The starting design is a nanobody (VHH) that lies across a helix and the neighbouring strands of its target, a VRR-NUC domain-containing protein. All structures and binding effects described here are computational predictions, not experimental measurements.

Target sequence: MEKDIERWLGNQLKKLGCIYMKFVSPGNDGVPDRIIVLPGGGVLFVELKDTTGKLMANQRVQISRLRKQGALVFVVTGMSDAKLFVEDMERAIHGLSSTRVPKHCNTTNH

Starting nanobody: EVQLVESGGGVVQPGGSLRLSCAASGFLSKYSILSWVRQAPGKGPEWVSRINLNNDDTYYADSVKGRFTISRDNSKNTLYLQMNSLRPEDTALYYCARWIPGYIVISSSSQGTLVTVSS

Predicted complex (target, then binder):
Amino acid sequence: MEKDIERWLGNQLKKLGCIYMKFVSPGNDGVPDRIIVLPGGGVLFVELKDTTGKLMANQRVQISRLRKQGALVFVVTGMSDAKLFVEDMERAIHGLSSTRVPKHCNTTNH
Amino acid sequence: EVQLVESGGGVVQPGGSLRLSCAASGFLSKYSILSWVRQAPGKGPEWVSRINLNNDDTYYADSVKGRFTISRDNSKNTLYLQMNSLRPEDTALYYCARWIPGYIVISSSSQGTLVTVSS
């Protein structure tokens, strides 16, 4: 069920040092359900679905708006994908300590 | 961890083209984001382009829009940068790297590939 996946995902991301919060924007139906703040301050959004869930039209619109601004939005479907997402995030976050590029080399996604 | 090995650099005249390759081995997923970063002599690193492996969305620095195209070959774990209409200011050491919001992560084993644009 989506609730079980959400709870597990939040726990895993918190273990990685992330902030994991519900995202709500009154008047903007369909925004991604979750916002994630990484160690170092980077931000991304997640729309979490169980294996039977599909994006609604308003969700597609809001995700498109965010992506056009350069925001990172992932759609994570089911527990298997959630586990893969966490593994990917773990490797990315652990790489911050071994980078040859200084942290002040930020992306253009201001 | 992921190993990213760059190739395809060389010397080219202004207005010329090059295609850079990045061979990936190790862990990548559909949630990974890969990017090209360049460092010109005596300057700090500059982000060039990224691709989200989830959906193949691509993003470019303003300085390269319309001239460079990032792409990948899903079957070969290979990232490309097609560079057209090259200018002297594109001269740099080019790296491929993992990207996360706010940072670019370059493997300590990455050597980069040198692009020199000179008449």

Residues are numbered sequentially along each chain, not by an antibody scheme. The binder's Phe27, Ser29, Tyr31, Ser32 and Arg98 gather around Asp88 on the target helix. Its Ile100 and Pro101 rest on a hydrophobic surface around target Leu38, while its Arg50 and Tyr59 hydrogen-bond to the target backbone at Gly70 and Arg67, respectively. Each step edits the parent, meaning the best nanobody so far.

## Step 1: Positions 54 and 106

Changing asparagine 54 to aspartate and isoleucine 106 to leucine gives a predicted gain. Asp54 keeps the contact with target Phe74 and adds a salt bridge to target Arg67. Position 106 and the binder's Pro45 both lose target Val101, and Leu106 only grazes target Thr99. The new charge pair is the likelier cause, although neither edit is tested alone. Both pass into the new parent.

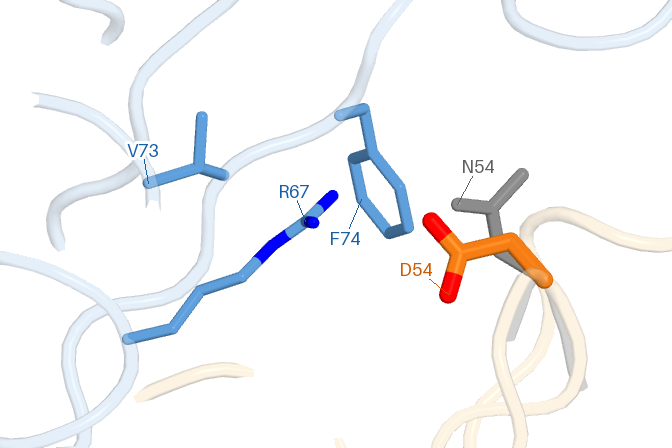
Asparagine 54 to aspartate beside target Arg67 and Phe74, with the old side chain gray, the new one orange and target residues blue. Throughout, dashed lines are the polar contacts of just the one model drawn; only those that persist from model to model count as bonds in the text.

## Step 2: Position 32

Serine 32 to phenylalanine is expected to reduce affinity sharply. Ser32 hydrogen-bonds to target Asp88 through both backbone and side chain, whereas the variant cannot be placed reliably. Phenylalanine has no hydroxyl and is probably too bulky for this polar spot, so the parent stays.

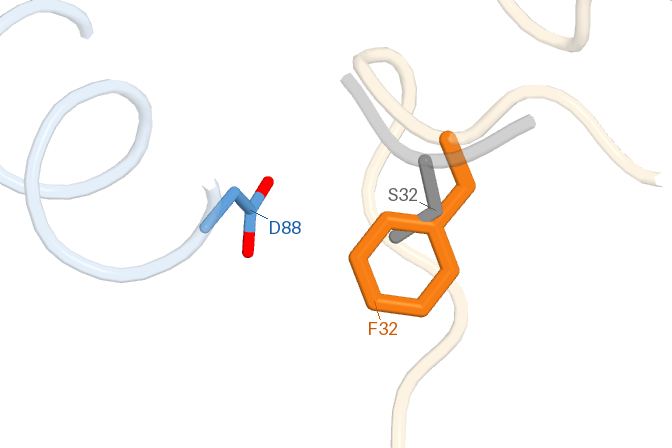
Serine 32 to phenylalanine, next to target Asp88.

## Step 3: Positions 32 and 52

With serine 32 to tyrosine and asparagine 52 to methionine, computed binding goes far down. Tyr32 touches target Leu84 but gives up both bonds to target Asp88, and the binder's Phe27 loses much of its hold on the helix. Position 52 trades a faint contact with target Leu72 for packing against target Arg67. Together with step 2, this suggests that a ring at 32 fits poorly even when it carries a hydroxyl.

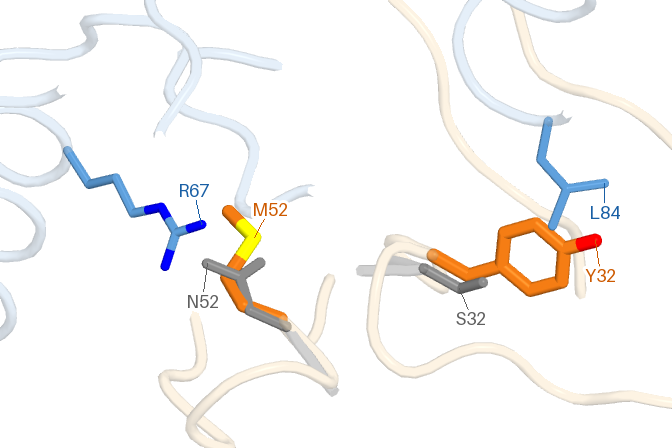
Serine 32 to tyrosine and asparagine 52 to methionine near target Leu84 and Arg67, with the old binder laid onto the new pose.

## Step 4: Positions 98 and 103

Arginine 98 to tryptophan, paired with tyrosine 103 to isoleucine, brings a large predicted loss. In the parent, Arg98 forms a salt bridge with target Asp88 and touches target Ala92. Tyr103 hydrogen-bonds to the backbone of target Gly40 and leans on target Leu96. The new side chains cannot reproduce those polar links, which may be why no dependable pose emerges.

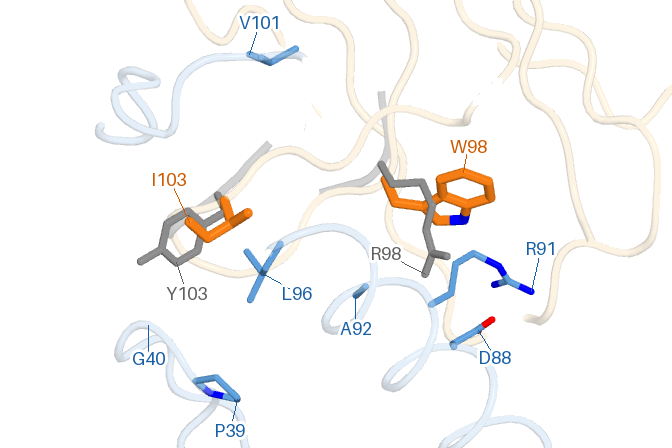
Arginine 98 to tryptophan and tyrosine 103 to isoleucine, with target Gly40, Asp88, Ala92 and Leu96.

## Step 5: Positions 98 and 103 again

Combining arginine 98 to leucine with tyrosine 103 to isoleucine makes the nanobody far less likely to bind, by the model. The side chains that bond to target Asp88 and Gly40 are again removed, and the pose is uncertain. Leucine is much smaller than tryptophan, so bulk at 98 is an unlikely common explanation. Because both variants contain Ile103, however, the loss cannot be assigned to position 98 alone.

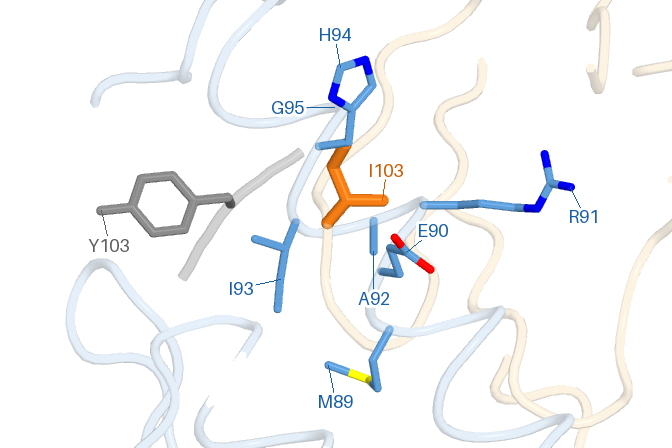
Tyrosine 103 to isoleucine near target Met89 through Gly95, with the variant laid onto the parent's pose.

## Step 6: Position 50

Computed binding drops steeply on changing arginine 50 to threonine. Arg50 donates a hydrogen bond to the backbone of target Gly70, and the model finds no convincing placement for the variant. Threonine can also donate such a bond, but is probably too short to span the gap.

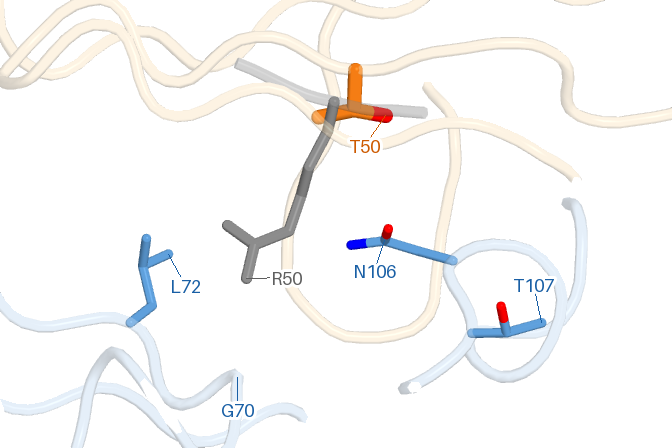
Arginine 50 to threonine, with target Gly70 and Leu72.

## Step 7: Positions 101 and 103

Proline 101 to valine and tyrosine 103 to asparagine together produce a large predicted loss. Pro101 nestles among target Leu38, Gly42, Val43, Leu44 and Leu72, while Tyr103 reaches target Gly40 and Leu96. The variant has no trustworthy pose to compare. Losing proline's restraint on the loop, tyrosine's reach, or both could be responsible.

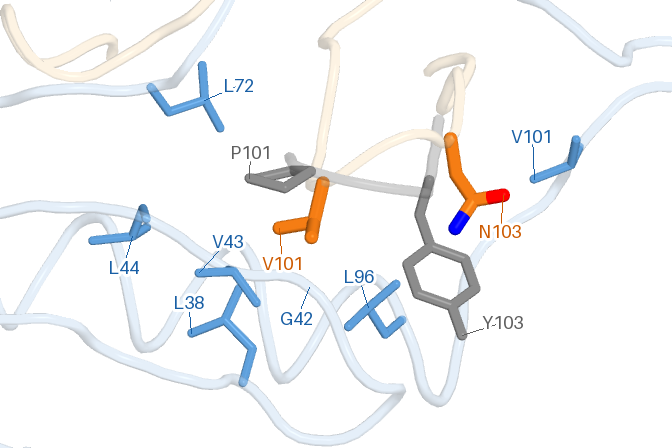
Proline 101 to valine and tyrosine 103 to asparagine, among target Leu38, Val43, Leu72 and Leu96.

## Step 8: Positions 31 and 104

Editing tyrosine 31 to phenylalanine and isoleucine 104 to threonine leaves computed binding about the same. Phe31 loses the hydrogen bond to target Asp81 but keeps the ring's packing, including against target Phe74, Val76, Leu84 and Phe85. Thr104 gives up only marginal contacts with target Arg100 and Cys105, and the binder's Ser29 stops packing against target Asp88. The ring at 31 seems to matter more than its hydroxyl. Neither edit is adopted in this step.

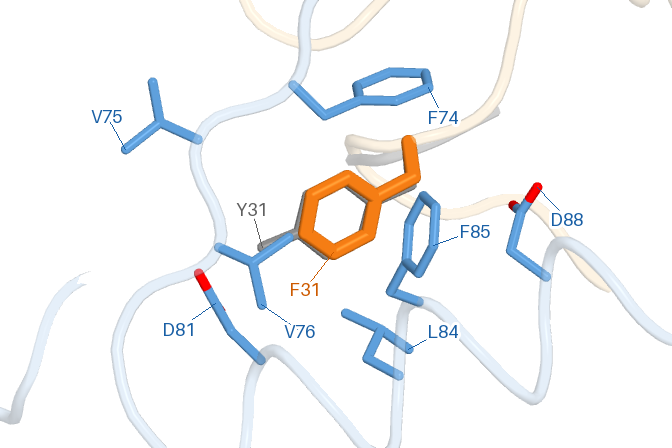
Tyrosine 31 to phenylalanine, surrounded by target Phe74, Val76, Asp81, Leu84 and Phe85.

## Step 9: Positions 50 and 54

Arginine 50 to asparagine with aspartate 54 to isoleucine is expected to reduce affinity greatly. The parent's side chains bond to target Gly70 and Arg67, and without them the modelled complex is unreliable. Asparagine, like threonine, may be too short at 50, and isoleucine cannot form a salt bridge. Their separate costs are unknown.

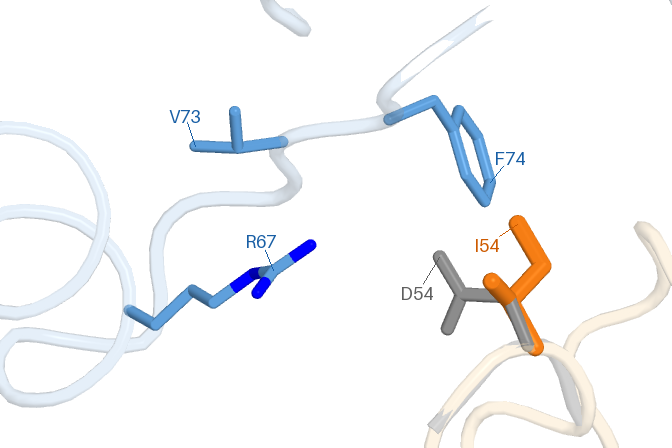
Aspartate 54 to isoleucine near target Arg67 and Phe74, with the variant laid onto the parent's pose.

## Step 10: Position 100

Isoleucine 100 to leucine is expected to enhance affinity. Both side chains touch target Leu38, but leucine settles against target Ala92 where isoleucine meets target Leu96. The two are equal in size and differ in where they branch, so a better fit to this hydrophobic surface is the likely reason. The variant becomes the parent.

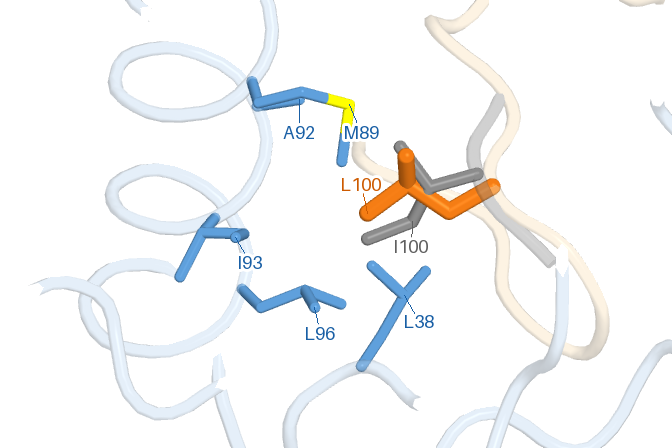
Isoleucine 100 to leucine, facing target Leu38, Ala92 and Leu96.

## Step 11: Positions 54 and 100

After aspartate 54 to lysine and leucine 100 to threonine, the design is much less likely to bind, by the model. Its placement is too uncertain to show new contacts. Lysine would put a positive charge beside target Arg67 in place of a salt bridge, and threonine would offer less hydrophobic surface to target Leu38 and Ala92. Either could account for the result.

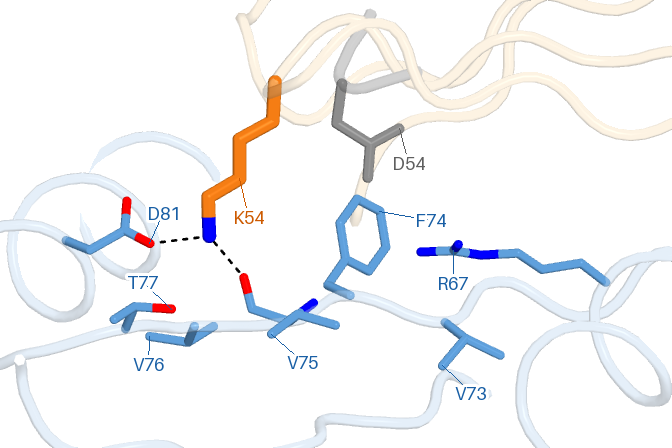
Aspartate 54 to lysine, with target Arg67 and Phe74.

## Step 12: Position 55

Asparagine 55 to aspartate results in a predicted loss. Asn55 only brushes target Arg67, whereas Asp55 forms a salt bridge with it, so the contacts do not explain the outcome. One possibility is that a second acid beside the binder's Asp54 costs more in repulsion and lost hydration than it returns.

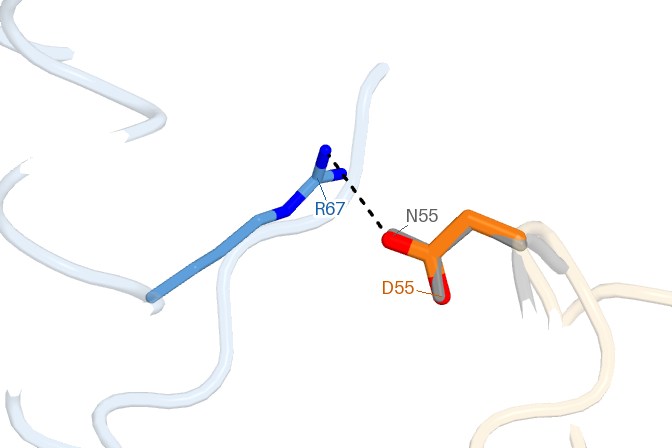
Asparagine 55 to aspartate, beside target Arg67.

## Step 13: Positions 29 and 54

With serine 29 to asparagine and aspartate 54 to tyrosine, computed binding goes down. Position 29 moves its hydrogen bond from target Asp88 to the backbone of target Leu84. Position 54 swaps its salt bridge to target Arg67 for packing and a backbone hydrogen bond at target Val75. The binder's Phe27 also loses target Leu84, and its Ser32 loses the backbone bond to target Asp88. The new contacts apparently do not repay those given up.

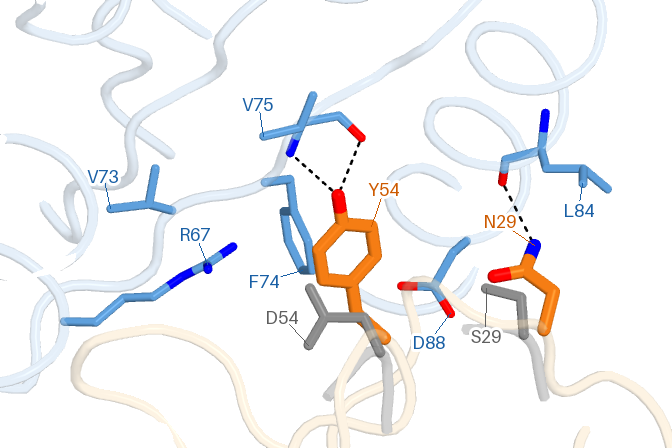
Serine 29 to asparagine and aspartate 54 to tyrosine, with target Arg67, Val75, Leu84 and Asp88.

## Step 14: Positions 31 and 33

Tyrosine 31 to phenylalanine, this time with isoleucine 33 to valine, makes the design more likely to bind, by the model. Phe31 again keeps the ring's packing without the hydrogen bond to target Asp81. Val33 still touches target Leu72, and the binder's Trp99 now does too, perhaps because the smaller valine leaves room. Comparison with step 8 points toward Val33, though that step also alters position 104 and so is not a clean test. Both edits join the parent.

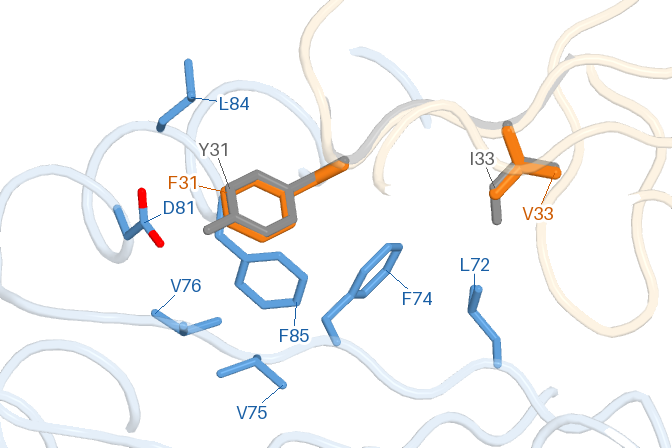
Tyrosine 31 to phenylalanine and isoleucine 33 to valine, against target Leu72, Phe74, Asp81 and Phe85.

## Step 15: Position 101

Proline 101 to lysine causes a large predicted loss. Lys101 leaves the pocket formed by target Leu38, Gly42, Val43 and Leu72, and lies against target Ala92 and Leu96 instead. The whole nanobody shifts, gaining contacts at target Phe74 and Arg67 while its Phe27 and Phe31 lose target Asp88. A long, charged side chain seems ill suited to a site that holds a compact, nonpolar ring.

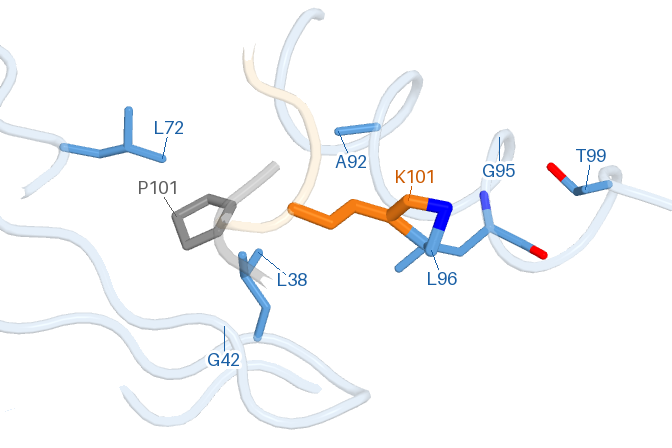
Proline 101 to lysine, with target Leu38, Leu72, Ala92 and Leu96.

## Step 16: Position 29

Changing serine 29 to aspartate is expected to reduce affinity severely. Ser29 touches target Leu84 and hydrogen-bonds to target Asp88, while the variant yields no credible pose. Aspartate replaces a hydrogen-bond donor with a negative charge, which probably repels that target acid and perhaps the adjacent target Glu87.

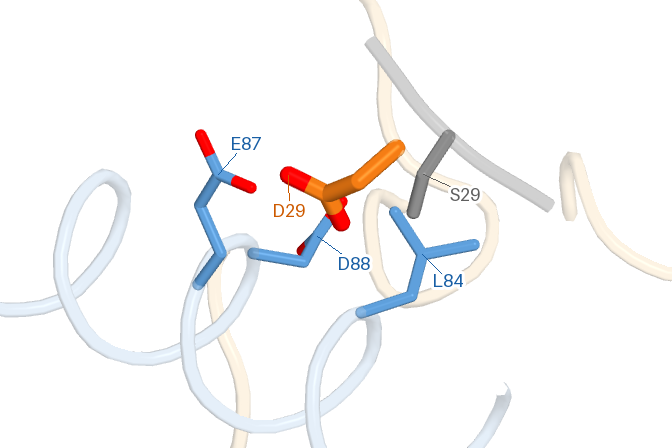
Serine 29 to aspartate near target Leu84, Glu87 and Asp88, with the variant laid onto the parent's pose.

## Step 17: Positions 27 and 101

Phenylalanine 27 to leucine together with proline 101 to serine sends computed binding far down. Phe27 covers target Leu84, Glu87, Asp88 and Arg91, but Leu27 makes no lasting contact. Ser101 keeps target Leu72 and bonds to the backbone of target Val43, yet loses the rest of proline's packing. Other contacts rearrange: the binder's Ser32 loses a bond to target Asp88, and its Arg50 switches from target Gly70 to Arg67. Lost packing at either edited site could be the cause, and the parent is kept.

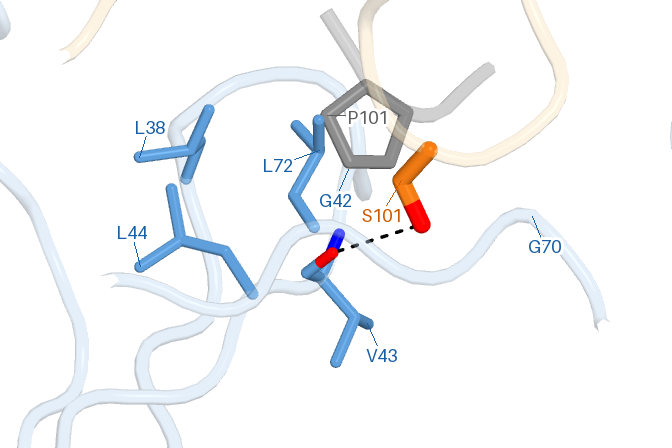
Proline 101 to serine, among target Leu38, Gly42, Val43 and Leu72.

## The resulting design

The best design overall comes from step 14 and shows a large predicted gain over the start. It carries asparagine 54 to aspartate, isoleucine 106 to leucine, isoleucine 100 to leucine, tyrosine 31 to phenylalanine and isoleucine 33 to valine.

Final nanobody: EVQLVESGGGVVQPGGSLRLSCAASGFLSKFSVLSWVRQAPGKGPEWVSRINLDNDDTYYADSVKGRFTISRDNSKNTLYLQMNSLRPEDTALYYCARWLPGYIVLSSSSQGTLVTVSS

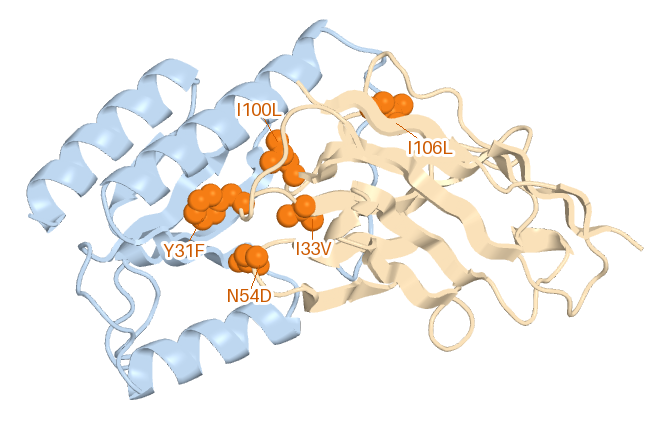
The whole final complex, with the target pale blue, the binder pale orange and side chains that differ from the start as orange spheres.

Around target Asp88, the predictions favor small hydrogen-bond donors at binder positions 29 and 32, with arginine at 98 supplying the opposite charge. Aromatic rings at 27 and 31 cover the surrounding surface, and the one at 31 appears not to need a hydroxyl. On the hydrophobic patch around target Leu38, Leu72 and Ala92, the preferred binder residues are Val33, Trp99, Leu100 and Pro101. At the edges, the model favors the long Arg50 reaching target Gly70, the acidic Asp54 facing target Arg67, and Tyr103 bonding to target Gly40. Support for positions 27, 31, 33, 54, 98 and 103 comes from paired edits, and for 99 from contacts alone, so their individual roles are less certain.

The predictions argue against aromatic bulk at 32, an acid at 29 or 55, a short side chain at 50, and replacing the proline at 101. They favor a binder that keeps its polar network around target Asp88 intact, offers target Arg67 one well-placed acid, and refines its hydrophobic fit through small changes of shape.